# Fitting a nanobody to a hydrophobic patch on a UPF0434 protein

A hydrophobic patch with a charged rim poses two chemical problems at once. A binder must cover the nonpolar side chains closely enough to exclude water, while leaving the neighboring charges either paired or solvated. The site on the bacterial UPF0434 protein GX714_00195 was of this kind: a helix and nearby loops presented leucine, isoleucine and methionine, bordered by glutamate and lysine.

Target sequence: MLNEELLAILACPACKSKVELVADRWLVCQNAECRRKYPIRDEIPIMLVEEGTKYIDVSPEDIAGMEP

Starting nanobody sequence: QLQLVESGGGLVQAGGSLRLSCTASGSTDTMGWFRQGPGKEREFVASIQDDGISTYYVDSVKGRFTISRDNAKNTLYLQMNSLKSEDTAVYYCAAVAQGRGIPSVHWGKGTRVTVSS

Structure prediction before any mutation:
Amino acid sequence: MLNEELLAILACPACKSKVELVADRWLVCQNAECRRKYPIRDEIPIMLVEEGTKYIDVSPEDIAGMEP
Amino acid sequence: QLQLVESGGGLVQAGGSLRLSCTASGSTDTMGWFRQGPGKEREFVASIQDDGISTYYVDSVKGRFTISRDNAKNTLYLQMNSLKSEDTAVYYCAAVAQGRGIPSVHWGKGTRVTVSS
């Protein structure tokens, strides 16, 4: 499971900005121009650029309700 | 296994400066410094991305601490200026390695910094 220390040091693999944990299931890039979101599946964050690219057009409020 | 070895800790008077180093046994993605003061939880201090340029700091150290890295030497640095007694802590080097997109965090054993007033 992700802890606060890991979250503090993780960065978006595409743009290197900080990520935010959303709904305990998503890591959302804090760069509004990047818009990538990375799912956490089975407690494992999937921090691949191509994975995050799938969710660019999903709004932050919609991603919180999605199953990763 | 990625190994991280810190050095440079010591006793310094308030207002003084100290430079910490951390050498990694292999390549890393993000590297950073955390610290744990007496009676406190370990807290984030600063991080730097593998580009050597993108940096982040906790507010309490902005303007006083500078994080840097030399990727050719796998070495992370923290220049600490204008030290205050509240900076007294064990400082830990941390590194993220992201193999196939799965991050793992690796920790050093820490180096003690004591700031006397």

All structures and binding effects described here were predicted by computation, and none was measured. Residues are numbered sequentially along each chain, without an antibody numbering scheme.

In the starting model, binder residues Thr30, Phe34, Phe44, Val96, Val105 and Trp107 lay against the target helix bearing Glu5, Leu6, Ala8 and Ile9. The binder's second complementarity-determining region (CDR2) faced the target loop carrying Lys16 and Lys18, while CDR3 ran beside target residues Ile44 to Met47. Each candidate was made from the best design so far, called the baseline, and ranked against it. Mutations were carried forward only when the candidate ranked higher.

## The loops flanking the helix

The first candidate changed isoleucine 102 to valine, and its predicted complex was about as tight as that of the starting baseline. Both side chains rested against target Ile44 from their position in CDR3. Valine keeps the branched, nonpolar character of isoleucine with one carbon fewer, so that carbon apparently contributed little.

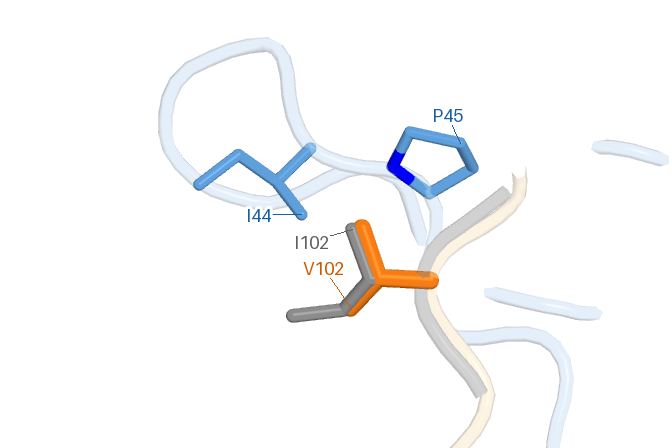
Isoleucine 102 to valine near target Ile44 and Pro45, with the old side chain in gray, the new one in orange and target residues in blue. Here and below, any dashes link polar atoms that lie close in one sampled model; the text counts only contacts that most of the models share.

Calculations indicated that mutating aspartate 50 to tyrosine disfavored complex formation. This CDR2 aspartate had formed a salt bridge with target Lys16, whereas the tyrosine found no lasting partner. The likely cost was a charge pair given up with nothing in return.

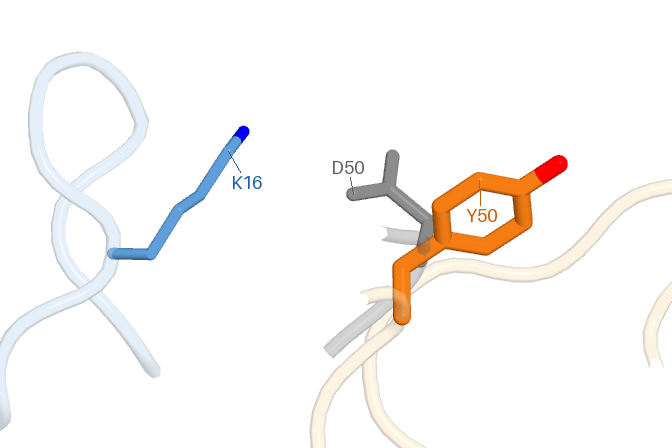
Aspartate 50 to tyrosine, shown with target Lys16.

The variant changing the adjacent aspartate 51 to asparagine paralleled the baseline in predicted binding. The aspartate had only grazed target Lys16, and the neutral amide made no persistent contact. A negative charge near the lysine seemed to matter little when it was not engaged in a salt bridge.

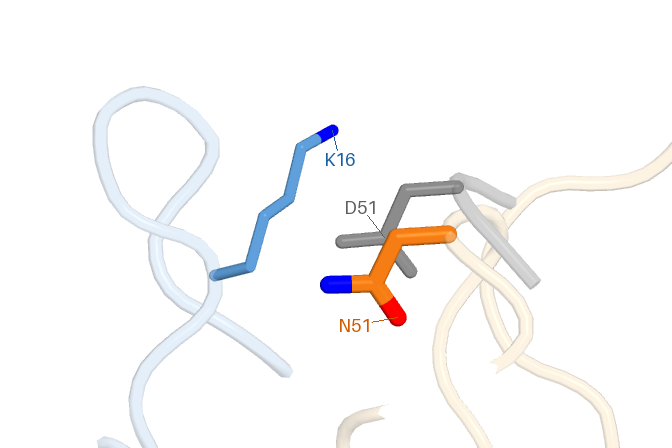
Aspartate 51 to asparagine, shown with target Lys16.

With tyrosine 56 to arginine and glycine 101 to alanine together, the modelled complex was about as stable as the baseline's. Binder Tyr56, just beyond CDR2, had hydrogen-bonded to the backbone of target Lys16 and leaned on Lys18. Arginine bonded to the backbone of target Ala8 instead and stayed against Lys18, bringing like charges together. In CDR3, alanine lost the backbone hydrogen bond that Gly101 had made with target Met47, and it only brushed Ile44.

Other contacts shifted too. Binder Gln49 reached target Ala11, binder Ser54 reached target Lys16, and binder Pro103 traded target Leu10 and Met47 for Leu6. Gains and losses may have cancelled, although neither mutation could be judged alone.

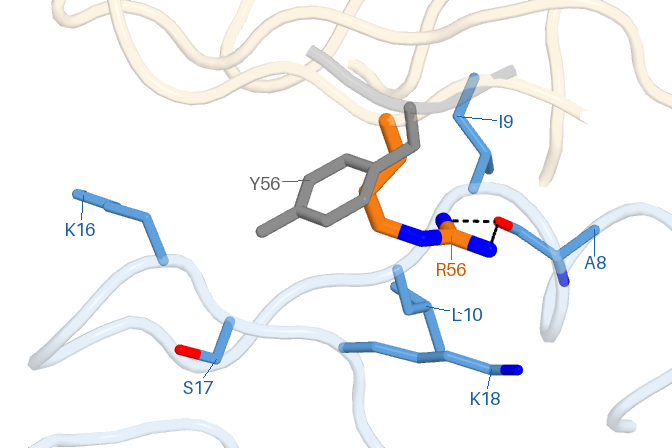
Tyrosine 56 to arginine, with target residues including Ala8, Lys16 and Lys18.

## The end of the helix and the Met47 loop

Mutating threonine 30 to isoleucine was calculated to favor complex formation. In CDR1, the threonine had touched only target Ile9, while isoleucine extended across Ile9, Leu10 and Ala11. Both residues branch at the beta carbon, but isoleucine carries an ethyl group in place of the hydroxyl, which probably suited the nonpolar surface at the end of the helix. This candidate became the baseline.

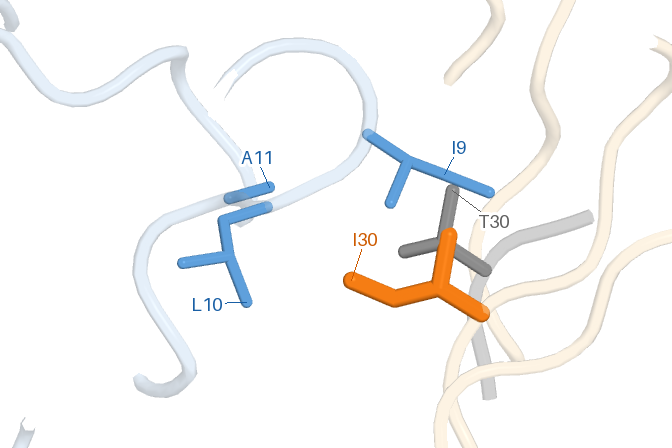
Threonine 30 to isoleucine beside target Ile9, Leu10 and Ala11.

A candidate combining isoleucine 102 to lysine with proline 103 to isoleucine fell far short of the new baseline in predicted binding. Binder Pro103 had spanned the target's helix and loops, touching Leu6, Leu10, Pro45 and Met47, but isoleucine kept only Pro45 and Met47. The lysine scarcely reached target Ile44, and the backbone bond between binder Gly101 and target Met47 disappeared. Either substitution, or both, could have unseated this stretch of CDR3.

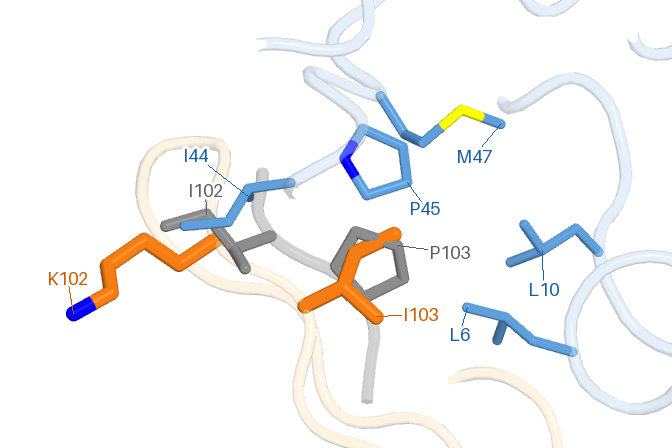
Isoleucine 102 to lysine and proline 103 to isoleucine, with target Leu6, Leu10, Ile44, Pro45 and Met47.

The complex bearing proline 103 to tyrosine alone was predicted to be much looser than the baseline's. Tyrosine lay against target Met47 and hydrogen-bonded to its backbone, but gave up Leu6, Leu10 and Pro45. Binder Gly101 again lost its backbone bond. Proline's compact ring probably both filled the space between helix and loop and restrained the shape of CDR3, and a new hydrogen bond did not make up for it.

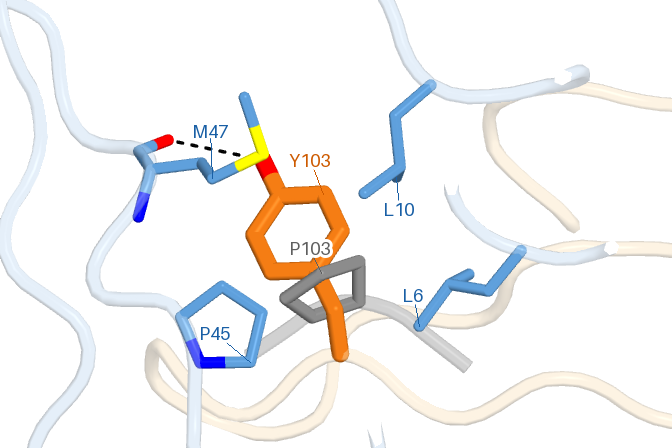
Proline 103 to tyrosine among target Leu6, Leu10, Pro45 and Met47.

## The surfaces facing Ile9 and Lys16

Calculations indicated that isoleucine 30 to methionine, paired with aspartate 50 to lysine, strongly disfavored complex formation. No reliable binding geometry emerged, so the new contacts could not be read. A flexible chain had replaced the branched one covering target Ile9, Leu10 and Ala11, and a positive charge had replaced the partner of target Lys16. Both were plausible liabilities, but their effects could not be separated.

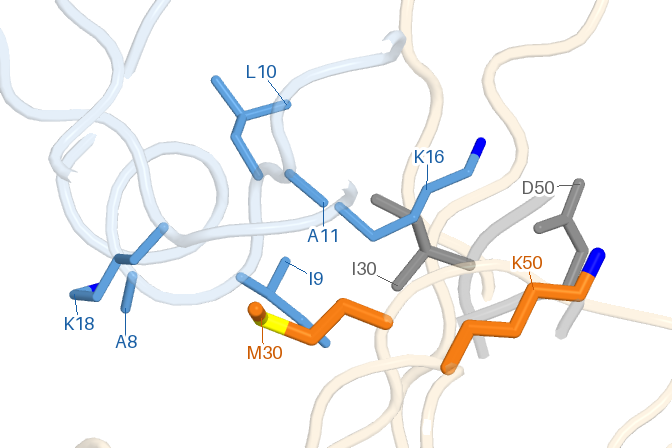
Isoleucine 30 to methionine and aspartate 50 to lysine, with target residues including Ile9, Leu10, Ala11 and Lys16.

The isoleucine 30 to tryptophan variant was predicted to underperform the baseline by a wide margin. The binder adopted a different orientation, with the tryptophan against target Ile44 instead of Ile9, Leu10 and Ala11. The indole was probably too large for the original arrangement, suggesting that size mattered here as well as hydrophobicity.

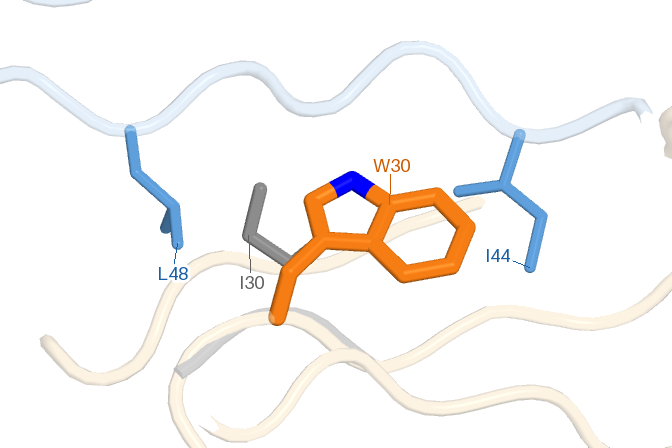
Isoleucine 30 to tryptophan near target Ile44 and Leu48, with the old binder superimposed on the new pose.

When aspartate 50 to tyrosine was tried on the Ile30 baseline, the complex was expected to be far looser. In place of a model with a salt bridge to target Lys16, the calculation gave no trustworthy arrangement of the two proteins. The direction agreed with the earlier test of this mutation, although the contacts did not explain the larger penalty.

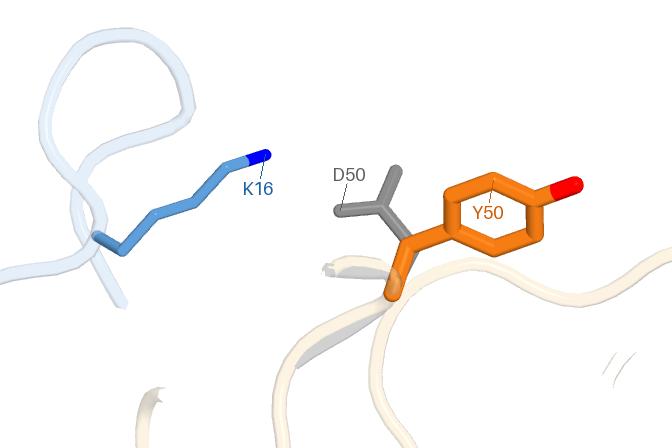
Aspartate 50 to tyrosine near target Lys16, with the variant superimposed on the earlier design's pose.

Mutating glycine 32 to methionine weighed heavily against complex formation in the calculations. This glycine, on the strand following CDR1, had been just within reach of target Ile9, and the variant could not be placed with confidence. Having no side chain may have been its contribution, leaving room for the target helix or for neighboring binder residues.

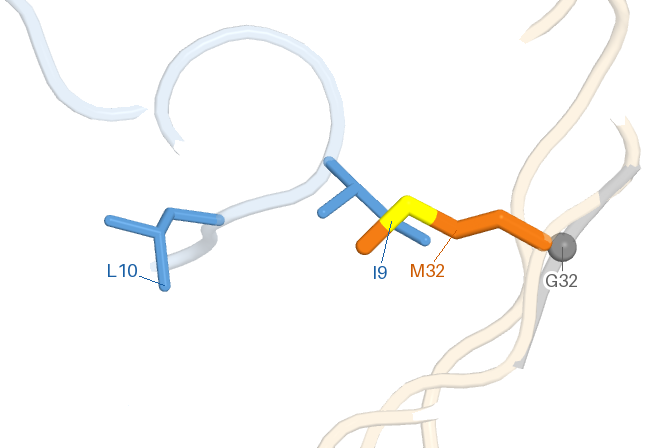
Glycine 32 to methionine near target Ile9 and Leu10, with the variant overlaid on the earlier design's pose.

Predicted binding of the alanine 94 to phenylalanine variant lagged far behind the baseline. At the base of CDR3, the alanine had made only glancing contact with target Ile9, and phenylalanine yielded no dependable model of the complex. A reasonable inference was that binder Gly32 and Ala94 formed a low floor beneath target Ile9, which bulky side chains would obstruct.

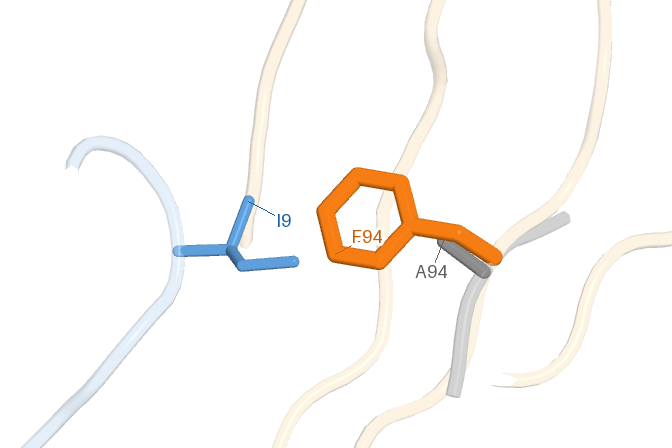
Alanine 94 to phenylalanine, shown with target Ile9.

## The start of the helix and the lysine loop

The complex carrying aspartate 50 to arginine and valine 105 to isoleucine was predicted to be about as tight as the baseline's. Arginine lost the salt bridge to target Lys16 and found no stable substitute, while isoleucine, late in CDR3, touched target Leu6 as valine had. Binder Phe44 and Ser47 gained contact with target Ile9, and binder Val96 with target Leu6, but binder Ile30 left target Ala11. Better packing on the helix may have offset the missing charge pair. In this combination, at least, the salt bridge was dispensable.

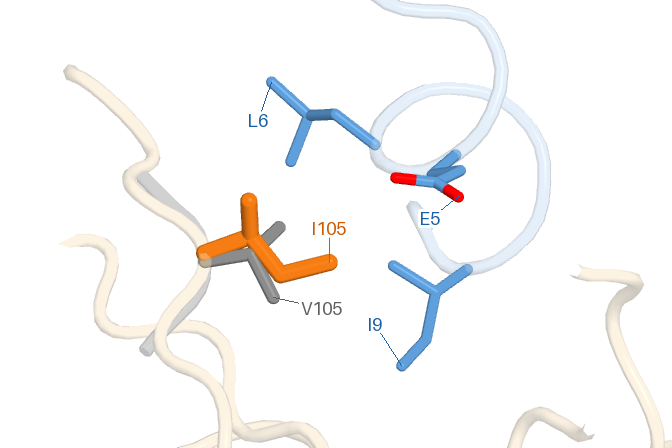
Valine 105 to isoleucine beside target Glu5, Leu6 and Ile9.

Calculations indicated that tyrosine 56 to leucine disfavored association. Leucine still lay against target Lys18 but had no hydroxyl to offer the backbone of Lys16. On this baseline, losing that hydrogen bond or the broad aromatic surface appeared to carry a cost.

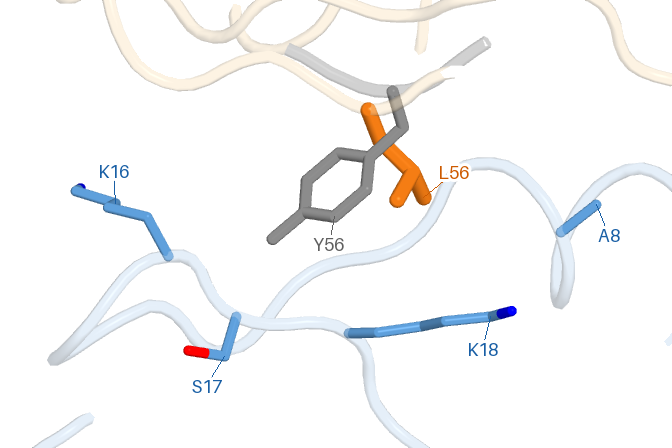
Tyrosine 56 to leucine, with target Ala8, Lys16, Ser17 and Lys18.

The valine 105 to leucine variant greatly outperformed the baseline in predicted binding. Leucine retained target Leu6 and also reached Glu5, whose side chain has a nonpolar stem beneath its charge. Elsewhere, binder Tyr56 gained target Ser17, and binder Ile30 lost target Ala11. Leucine branches one carbon farther from the backbone than valine or isoleucine, neither of which had packed against Glu5, so shape probably counted for more than added bulk. The baseline now carried Ile30 and Leu105.

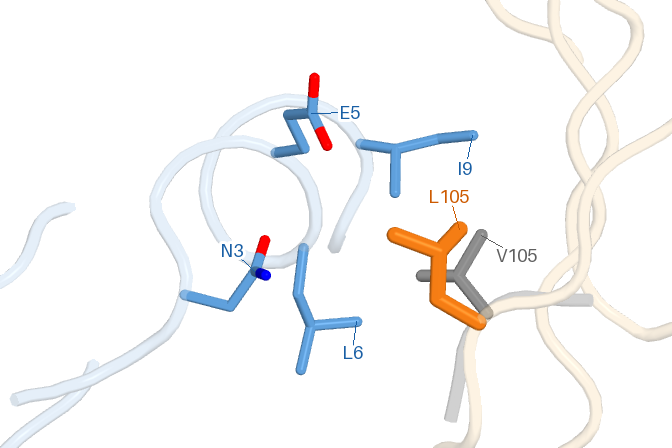
Valine 105 to leucine, with target Asn3, Glu5, Leu6 and Ile9.

## The middle of CDR3

With glycine 101 mutated to methionine, the modelled complex was much weaker than the baseline's. The backbone hydrogen bond to target Met47 was lost, and the new side chain merely skimmed Ile44 and Pro45. Although binder Leu105 gained target Ile9, binder Phe34 lost target Ala8 and Ile9, and binder Val96 also lost Ile9. The earlier candidate containing Ala101 had lost the same bond without a net penalty, so the wider disruption along the helix probably contributed here.

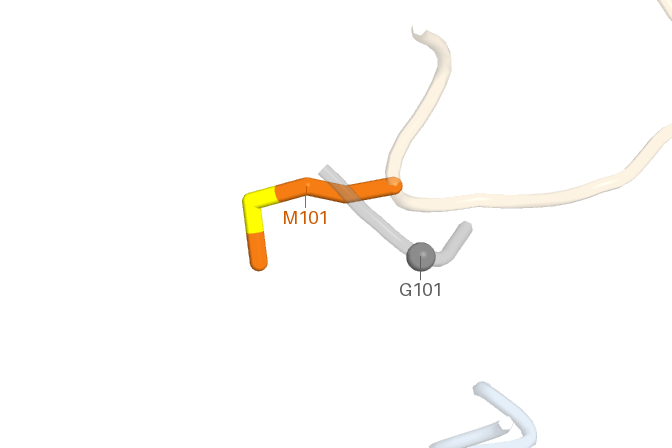
Glycine 101 to methionine, with the old binder superimposed on the new pose and no target residue near enough to draw.

Glutamine 98 to leucine and glycine 99 to isoleucine, made together, were calculated to favor complex formation. The glutamine had lightly touched target Leu10, Pro13 and Met47, whereas leucine only brushed Met47. Position 99 had no consistent target contact before or after. The contacts therefore did not explain the gain. The pair may have steadied the conformation of CDR3, but neither could be credited alone. Both joined Ile30 and Leu105 in the baseline.

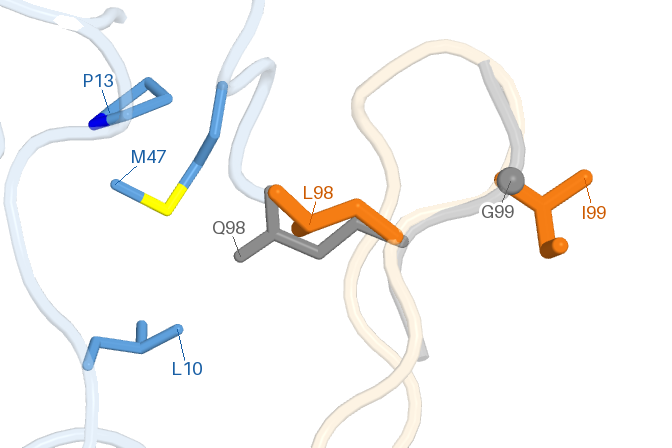
Glutamine 98 to leucine and glycine 99 to isoleucine, with target Leu10, Pro13 and Met47.

## The rim beside Lys18

The tyrosine 56 to tryptophan variant roughly matched this baseline in predicted binding. Tryptophan gave up the hydrogen bond to the backbone of target Lys16 but lay across Lys16, Ser17 and Lys18. Either its broader ring compensated, or the bond was worth little in this setting.

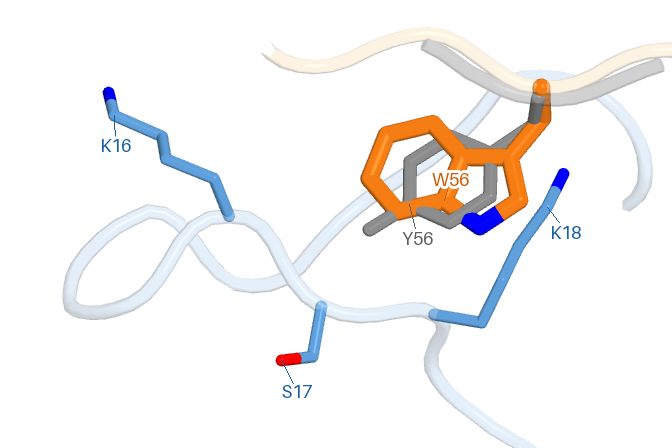
Tyrosine 56 to tryptophan beside target Lys16, Ser17 and Lys18.

When tyrosine 56 to leucine was repeated on the updated baseline, the complex was predicted to be essentially unchanged in strength. Leucine kept target Lys18 while losing the Ser17 contact and the bond to Lys16. The same mutation had been unfavorable before Leu105, Leu98 and Ile99 were present. The local contacts did not account for the difference, though an improved CDR3 may have made the binder less dependent on this rim. Tyr56 was retained.

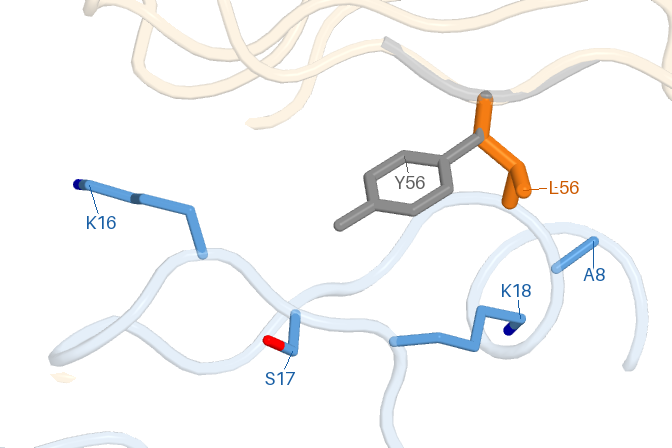
Tyrosine 56 to leucine, shown with target Ala8, Lys16, Ser17 and Lys18.

## The interface as a whole

The best design of the series combined threonine 30 to isoleucine, glutamine 98 to leucine, glycine 99 to isoleucine and valine 105 to leucine. It ranked far above the starting nanobody in predicted binding, and its interface was modelled with confidence.

Final nanobody sequence: QLQLVESGGGLVQAGGSLRLSCTASGSTDIMGWFRQGPGKEREFVASIQDDGISTYYVDSVKGRFTISRDNAKNTLYLQMNSLKSEDTAVYYCAAVALIRGIPSLHWGKGTRVTVSS

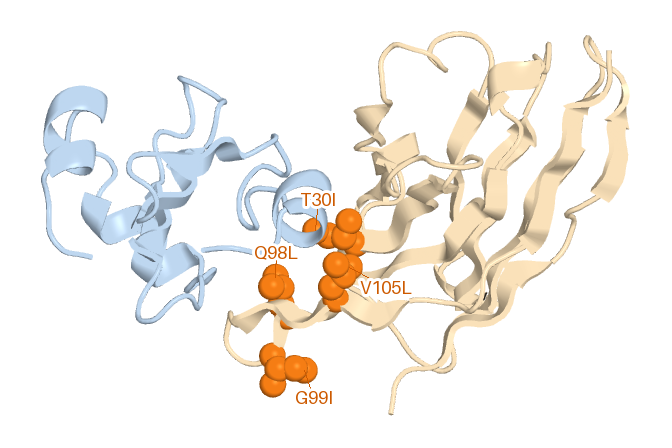
The final complex, with the target in pale blue, the binder in pale orange and the side chains that differ from the start as orange spheres.

Above all, the predictions favored well-fitted nonpolar side chains along the target helix: leucine at binder position 105 against target Glu5 and Leu6, and isoleucine at position 30 against target Ile9 and Leu10. Binder Phe34, Phe44, Val96 and Trp107 completed this surface, and binder Arg42 paired with target Glu5, although none of these was varied. In CDR3, the predictions favored proline at 103, glycine at 101 beside the backbone of target Met47, and either isoleucine or valine at 102 against target Ile44. Binder Leu98 and Ile99 helped as a pair, for reasons that remained uncertain.

The charged rim was more dependent on context. Aspartate at binder position 50 was the best-supported partner for target Lys16, though arginine was tolerated alongside Ile105. Nothing tried at 56 surpassed tyrosine, but tryptophan and leucine matched it in the final background. The predictions argued against tyrosine at 50, tryptophan at 30, methionine at 101, replacing Pro103, and putting bulky side chains at 32 or 94, where small residues appeared to leave room for target Ile9.